User: A phenylalanine on a helix, with glycines in the turns that follow, marks this site on an NTF2 domain-containing protein from Physalacriaceae.

The target is: MSAPSPVSESQYKDAEKWIEDFYHLMGTLDLPKFTSTYLKEDVLFHFTNLPPMKGRESLFSVFGLLGGVCTSITHKVTDLKVLSDRIMAASTVDYIFINGEQCSMNAFAILHKTPEEEQASQYFIYGDFTPCYQILGNLKAAAEAEESEART

The starting binder, a nanobody, is: DVQLVESGGGLVQAGGSLRLSCAASGFAFRLYPMYWGRQAPGKGREWVSFIDARGGNAAYASSVKGRFTISRDNAKNTLYLQMNNLKPEDTALYYCAKDTFEDFIILVDSWGQGTQVTVSS

Backbone model:
């Protein structure tokens, strides 16, 4: 297979806007709207070391809990590479949780789309989510303690 | 102990309606997105619907969109699925599920017995 080629300056600017809008809508935590706007129905989703998952609903199983526990998720793109068949973006991601705790992480994404496509066919996410998982664990432990007390 | 108890299934004529309920206990229901899935005889499990923890956002499989409505009552720890305009293809065991993202397992590994929906032509 031939290597993907660089894009024109106008295609680069279009991709830059696309990834900004992509992350903006993601930050609203409306996963159904986000996934239907930017991902194909049969998208192949690659999250860290998990086996690839097919379909928009695969993002619900990975990110669904965040909508219940976060008040804010903000991506800031720090590096961008655009090729004829993909967008590659490095970002920092800032989370604010319902209990006021915050974490930040570095993330890297690859989105398979041509400049002419509005929706990606594959979405890769790389990053170390450990700090966010620790806060999530604290929230779940506190809620489970409340549930146990309510039964007594 | 996580418990999910589905109810409201039955036999119904094509074009009819049913409302399923899922009573949840043993976890902080209000923090978790919830799902309905189904399994027809001899087939794998199929995702049907999703609702976020606060009930503001919902999604549906294309086969049920416009006919099924998911909802939740966090005060009662109960999940619902309103099924309208039922078709023979909707015949399946329906089950509710919760996300256990923390365990690296993407699909819920806890589900109740399920509730049978049978749609006659």
């Amino acid at each position: 297979m031939s290597a993907p080629s660089p894009v024109s300056e106008s295609q680069y600017k279009d991709a830059e806007k696309w990834i900004e809008d992509f992350y903006h809508l993601m930050g609203t935590l409306d996963l159904p709207k986000f996934t239907s706007t930017y991902l194909k129905e049969d998208v192949l989703f690659h999250f860290t070391n998990l086996p690839p998952m097919k379909g928009r609903e695969s993002l619900f199983s990975v990110f669904g809990l965040l909508g219940g526990v976060c008040t804010s998720i903000t991506h800031k793109v720090t590096d961008l590479k655009v090729l004829s068949d993909r967008i590659m973006a490095a970002s920092t991601v800032d989370y604010i949780f319902i209990n006021g705790e915050q974490c930040s992480m570095n993330a890297f994404a690859i989105l398979h789309k041509t400049p002419e496509e509005e929706q990606a066919s594959q979405y890769f996410i790389y990053g170390d989510f450990t700090p966010c998982y620790q806060i999530l664990g604290n929230l779940k432990a506190a809620a489970e303690a409340e549930e146990s007390e309510a039964r007594t | 102990d996580v418990q999910l108890v589905e109810s409201g299934g039955g036999l119904v004529q094509a074009g009819g309606s049913l409302r399923l309920s899922c009573a949840a206990s043993g976890f902080a229901f209000r923090l978790y997105p919830m799902y309905w899935g189904r399994q027809a005889p001899g087939k794998g499990r199929e995702w049907v619907s999703f609702i976020d923890a606060r009930g503001g956002n919902a999604a549906y499989a294309s086969s049920v969109k416009g006919r099924f409505t998911i909802s939740r009552d966090n005060a009662k720890n109960t999940l619902y699925l309103q099924m309208n305009n039922l078709k023979p293809e909707d015949t399946a065991l329906y089950y509710c599920a919760k996300d256990t993202f923390e365990d690296f397992i993407i699909l819920v590994d806890s589900w109740g017995q399920g509730t049978q929906v049978t749609v006659s032509s």

How do they meet?

Reply: Every structure and every effect on binding described here comes from computation rather than measurement. Numbering runs sequentially along each chain, with no antibody scheme.

That phenylalanine is target Phe60, surrounded by binder Tyr35, Trp47, Phe50 and Ala59. The binder's CDR1 lies against target Gly64, Leu65 and Ala143. CDR2 reaches target Asp30, Pro32 and Gly67, while CDR3 meets target Ser61, Tyr133 and Lys140.

User: What happens with Y32P, P33Y and F101R in the binder?

Reply: Predicted affinity is far lower, so the starting design remains the parent sequence. Originally, CDR1 Tyr32 and Pro33 cover target Leu65, and CDR3 Phe101 touches target Tyr133 and Leu136. The mutant cannot be placed reliably. A bulky residue at 33 may crowd the helix, but no replacement is isolated.

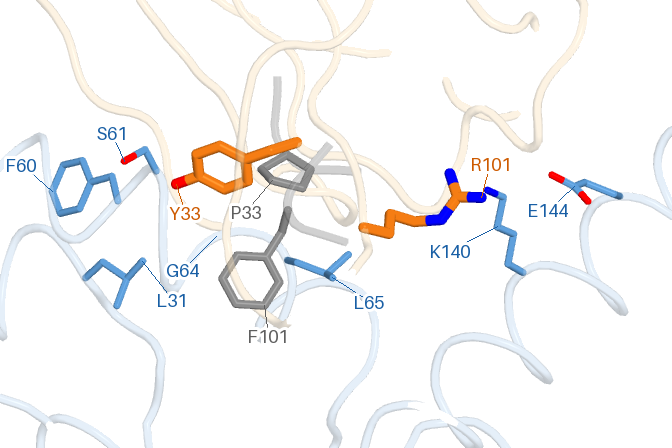
F101R and P33Y near target Phe60, Leu65 and Lys140, with old side chains gray, new ones orange and target residues blue. In every panel, a dashed line is a polar contact in that particular model; the description keeps to bonds found in a majority of the models.

User: What about F50H in CDR2?

Reply: It is predicted to be neutral and is not kept. Phenylalanine touches target Pro32 and Phe60, whereas histidine retains only Phe60. The binder shifts, losing Tyr35's hydrogen bonds while its Asn57 gains one to the backbone of target Leu31. Gains and losses may roughly cancel.

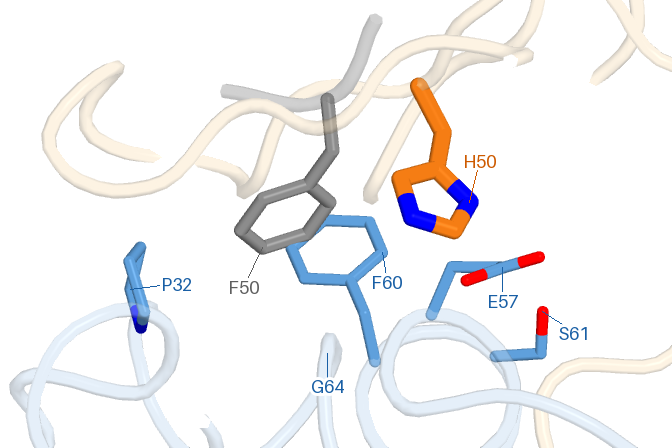
F50H beside target Pro32, Phe60 and Gly64.

User: And L31Y, F50L and F101D together?

Reply: This mutant is predicted to bind far more weakly and is dropped. It alters nonpolar contacts in every CDR: binder Leu31 on target Ala143, binder Phe50 on target Phe60, and binder Phe101 on target Leu136. No dependable structure emerges to show which matters.

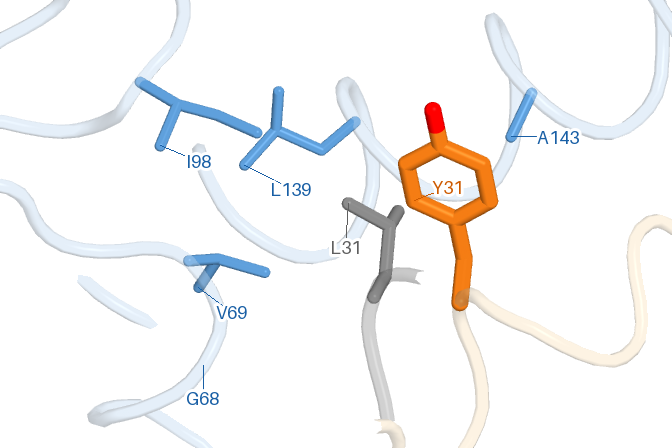
L31Y near target Val69, Leu139 and Ala143.

User: How do G26V, A28E and R54Q fare?

Reply: They are predicted to be strongly deleterious, and the parent sequence stands. In CDR1, Gly26 only grazes the target and Ala28 rests on target Ala143. CDR2 Arg54 hydrogen-bonds to the backbone of target Gly67. The mutant's placement is too uncertain to explain the loss.

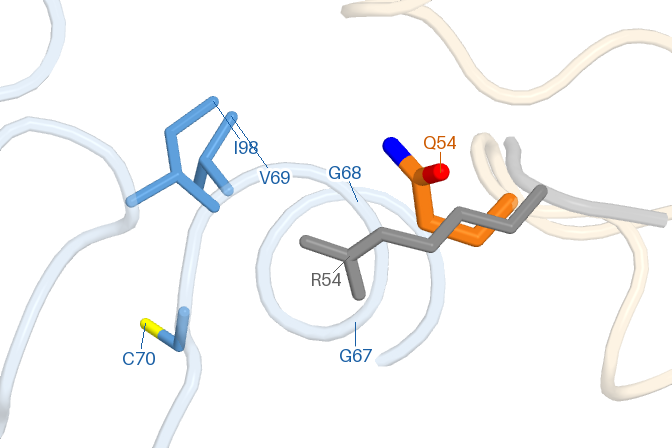
R54Q beside target Gly67, Gly68 and Cys70.

User: What do G55R and N57R do in CDR2?

Reply: Predicted affinity is higher, and this mutant becomes the parent sequence. Where glycine has no stable contact, binder Arg55 lies against target Leu29 and hydrogen-bonds to the Gly67 backbone. Binder Arg57 keeps asparagine's contacts with target Asp30 and Pro32 and adds a salt bridge to Asp30. Long, positive side chains plausibly suit these carbonyl and carboxylate oxygens, though their separate contributions are unknown.

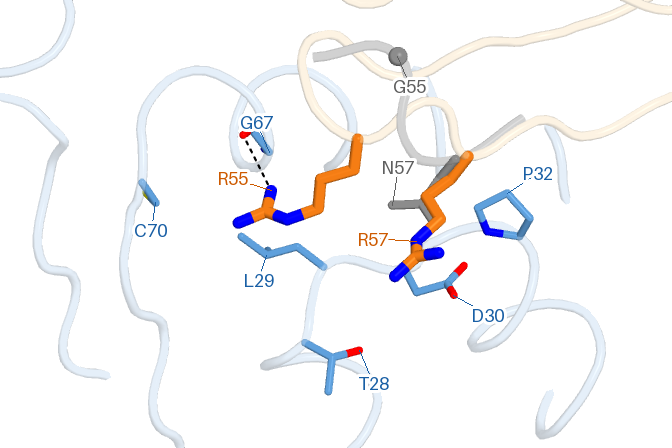
G55R and N57R with target Leu29, Asp30, Pro32 and Gly67.

User: From there, what about F50L, R55S and F101L?

Reply: Predicted binding is far weaker, so none is kept. In the parent sequence, Phe50 spans target Pro32, Phe60 and Gly64, Arg55 reaches target Gly67, and Phe101 meets target Leu65, Leu136 and Lys140. Smaller side chains may fall short, but there is no trustworthy model to confirm it.

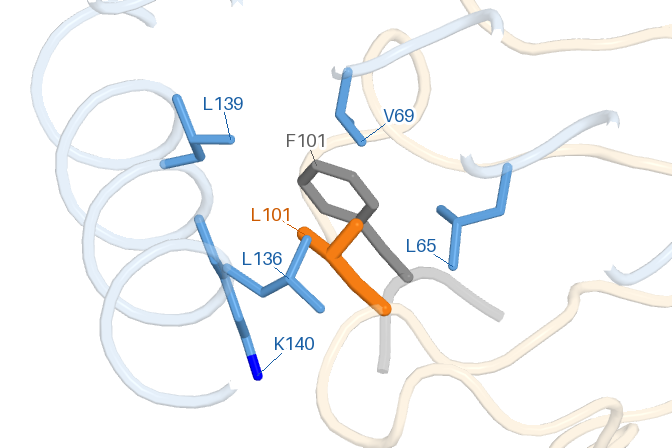
F101L among target Leu65, Leu136 and Lys140.

User: And F50M, R54L and R55N?

Reply: The set is predicted to be strongly deleterious and is discarded. It removes the binder's ring beside target Phe60 and both arginines that bond to the target backbone around Gly67. Leucine's side chain cannot donate such bonds, which may contribute, although the new contacts cannot be established.

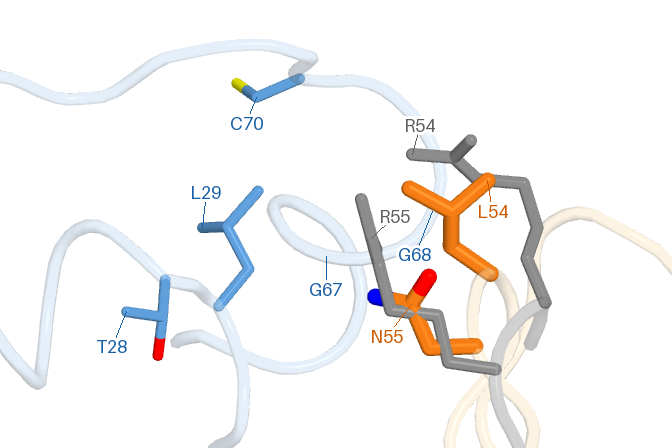
R54L and R55N near target Leu29, Gly67 and Cys70.

User: What does D99N do in CDR3?

Reply: The mutant is predicted to bind more tightly and becomes the parent sequence. Aspartate only brushes target Phe60 and Ser61, whereas asparagine hydrogen-bonds to the Ser61 backbone. Binder Tyr35 loses its own bond there. The likely advantage is that an amide can donate to a backbone carbonyl, while a similarly sized carboxylate cannot.

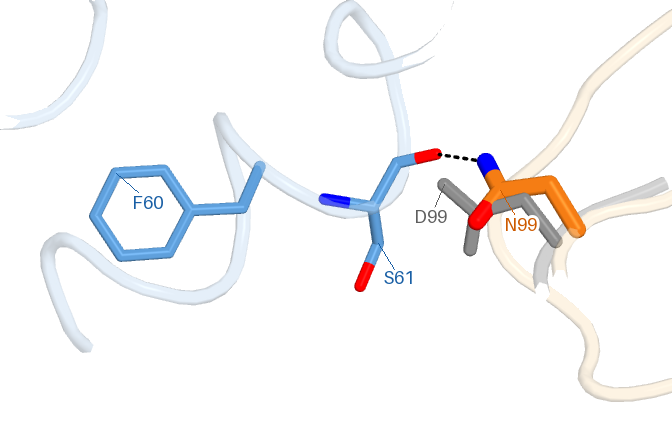
D99N beside target Phe60 and Ser61.

User: How about I106P, further along that loop?

Reply: Predicted affinity is about the same, and the parent sequence keeps isoleucine. Both side chains touch target Leu50, and proline also meets target Val62. That extra nonpolar contact brings no evident gain.

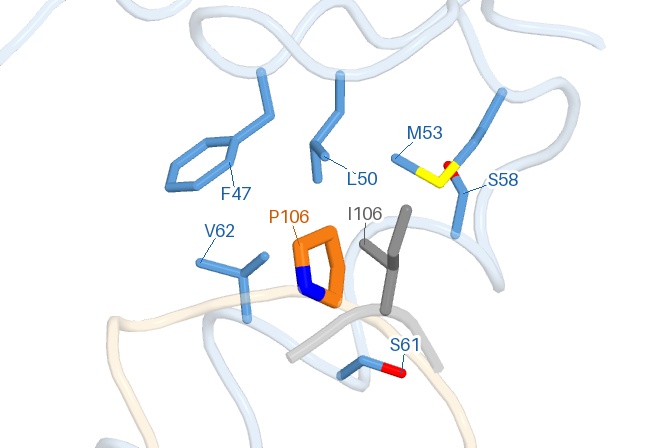
I106P near target Leu50, Ser61 and Val62.

User: What if I106P comes with Y35F and R57H?

Reply: The combination is predicted to be beneficial, and all three are carried forward. Binder Phe35 stays against target Phe60 without tyrosine's hydrogen bond. Binder His57 remains on target Asp30 and Pro32, giving up arginine's salt bridge and backbone bonds. Binder Pro106 again adds target Val62, and binder Arg55 gains a bond to the backbone of target Cys70. With several polar contacts lost, the gain has no clear explanation and cannot be assigned to one replacement.

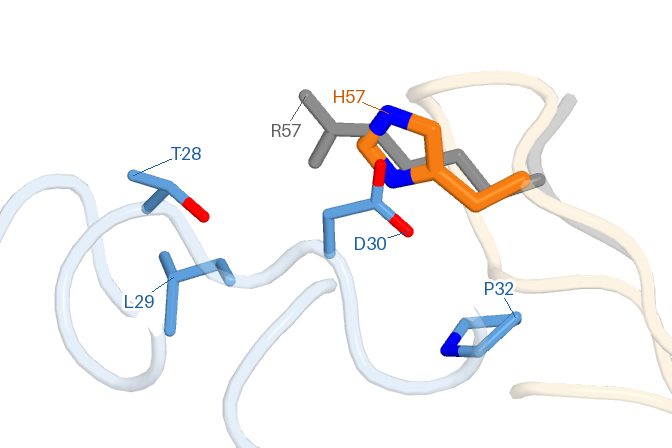
R57H beside target Thr28, Leu29, Asp30 and Pro32.

User: What comes of H57A with F101W?

Reply: This pair is predicted to be neutral and is not adopted. Binder Ala57 keeps target Pro32 but loses Asp30. Binder Trp101 extends beyond target Leu65 to Val69, Leu139 and Lys140, and bonds to the Leu136 backbone. Those gains may be worth little, or may be offset by losses, including binder Arg55's bond to target Cys70.

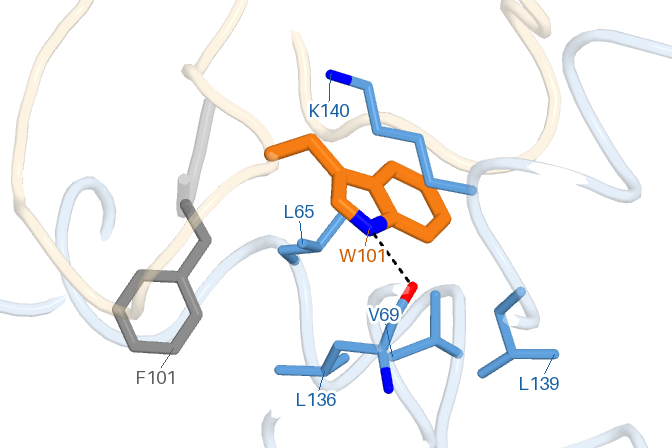
F101W among target Leu65, Val69, Leu136 and Lys140, with the old binder laid onto the new pose.

User: And F101S alone?

Reply: Predicted binding hardly changes, and phenylalanine stays. Serine only skims target Leu65, where the ring makes proper contact. This suggests that the present parent sequence depends little on a large side chain at 101.

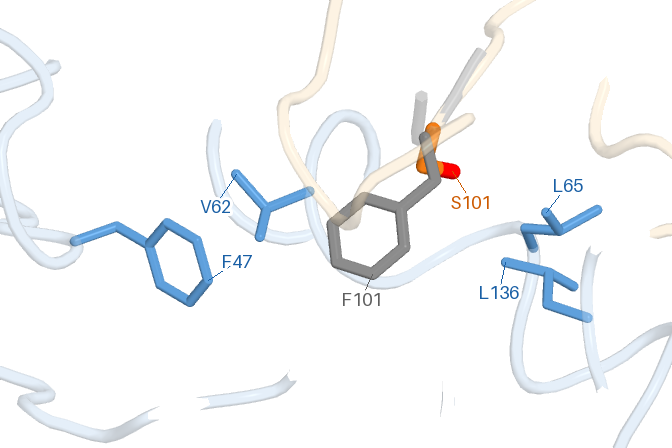
F101S near target Val62, Leu65 and Leu136.

User: What about F104M, also in CDR3?

Reply: The replacement is predicted to be neutral, leaving the parent sequence as it is. Phenylalanine nestles against target Phe47, Phe129 and Tyr133, while methionine meets target Tyr133 and Leu136. This hydrophobic patch seems to accept either shape.

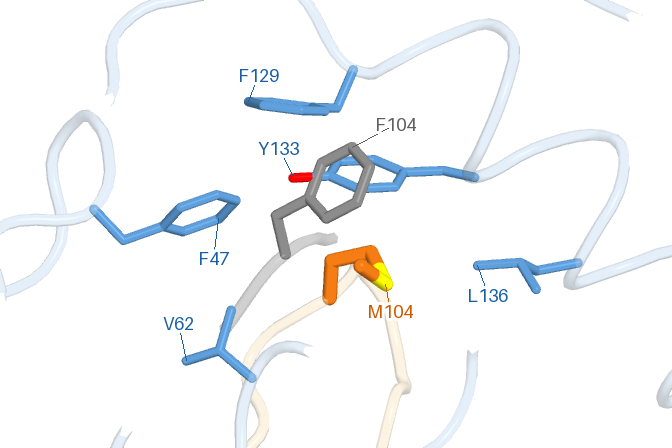
F104M among target Phe47, Phe129, Tyr133 and Leu136.

User: How do R55G and H57N fare?

Reply: Predicted affinity is lower, so this return to the starting residues is rejected. Binder Asn57 touches target Asp30 and Pro32 as histidine does, but binder Gly55 loses target Leu29 and the backbone bonds to Gly67 and Cys70. The contacts point toward the missing arginine, though the pair does not isolate it.

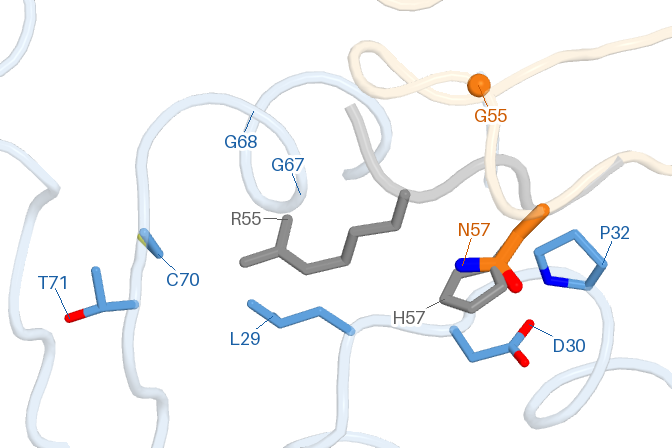
R55G and H57N with target Leu29, Asp30, Gly67 and Cys70.

User: What does P33L do in CDR1?

Reply: It is predicted to bind far more weakly, and proline stays. Proline sits against target Gly64 and Leu65, while leucine retains only Gly64. Other binder residues also lose contacts: Tyr32 with target Leu65, Phe35 with target Phe60, and Phe50 with target Pro32. Glycine lets a partner approach a helix closely, so a longer side chain probably pushes the neighbouring rings out of place. Proline's rigidity may matter too.

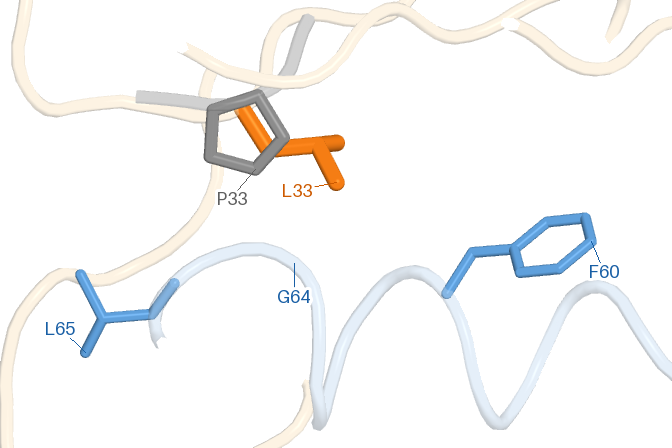
P33L against target Phe60, Gly64 and Leu65.

User: And H57S with A58V in CDR2?

Reply: They are predicted to be deleterious and are not kept. Binder Ser57 still touches target Pro32 and exchanges histidine's packing against target Asp30 for a hydrogen bond. Binder position 58 scarcely reaches Pro32 with either side chain. Farther away, binder Leu31 loses target Ala143. These small changes do not clearly explain the decline.

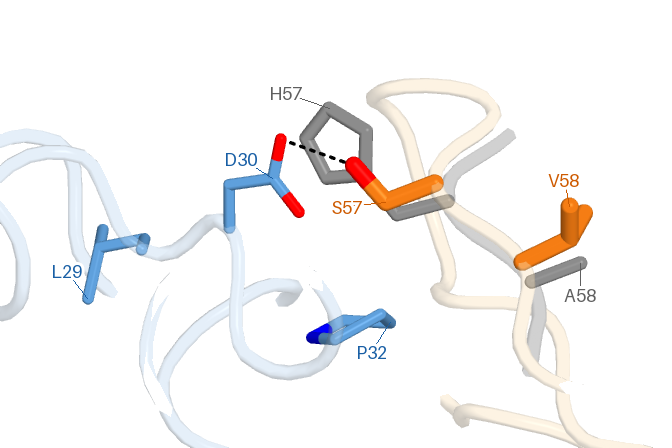
H57S and A58V near target Leu29, Asp30 and Pro32.

User: Which design is best overall?

Reply: The one carrying Y35F, G55R, N57H, D99N and I106P. Its predicted affinity is far higher than the starting design's, and its interface is modelled with confidence.

Its sequence is: DVQLVESGGGLVQAGGSLRLSCAASGFAFRLYPMFWGRQAPGKGREWVSFIDARRGHAAYASSVKGRFTISRDNAKNTLYLQMNNLKPEDTALYYCAKNTFEDFIPLVDSWGQGTQVTVSS

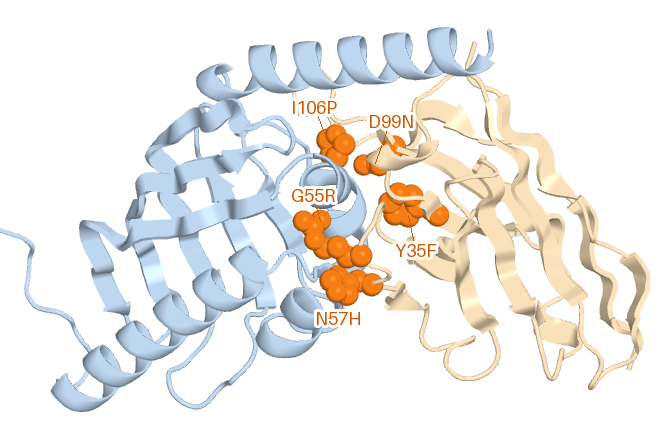
The whole final complex, target pale blue and binder pale orange, with side chains that differ from the start as orange spheres.

User: What does this target want from a binder?

Reply: The predictions favor a close fit along the helix bearing target Phe60. Compact binder Pro33 lies over target Gly64 and Leu65, with aromatic binder residues at 35, 47 and 50 around Phe60. They also favor donors for the target's backbone: binder Asn99 at Ser61, and binder Arg54 and Arg55 around Gly67. Binder His57 covers target Asp30 and Pro32 in the best combination, so a salt bridge there appears optional.

CDR3 looks more permissive, accepting serine at 101, methionine at 104, and isoleucine or proline at 106. The predictions argue against a bulky residue at binder position 33, a carboxylate at 99, and combinations that remove the ring at 50 or the arginines at 54 and 55.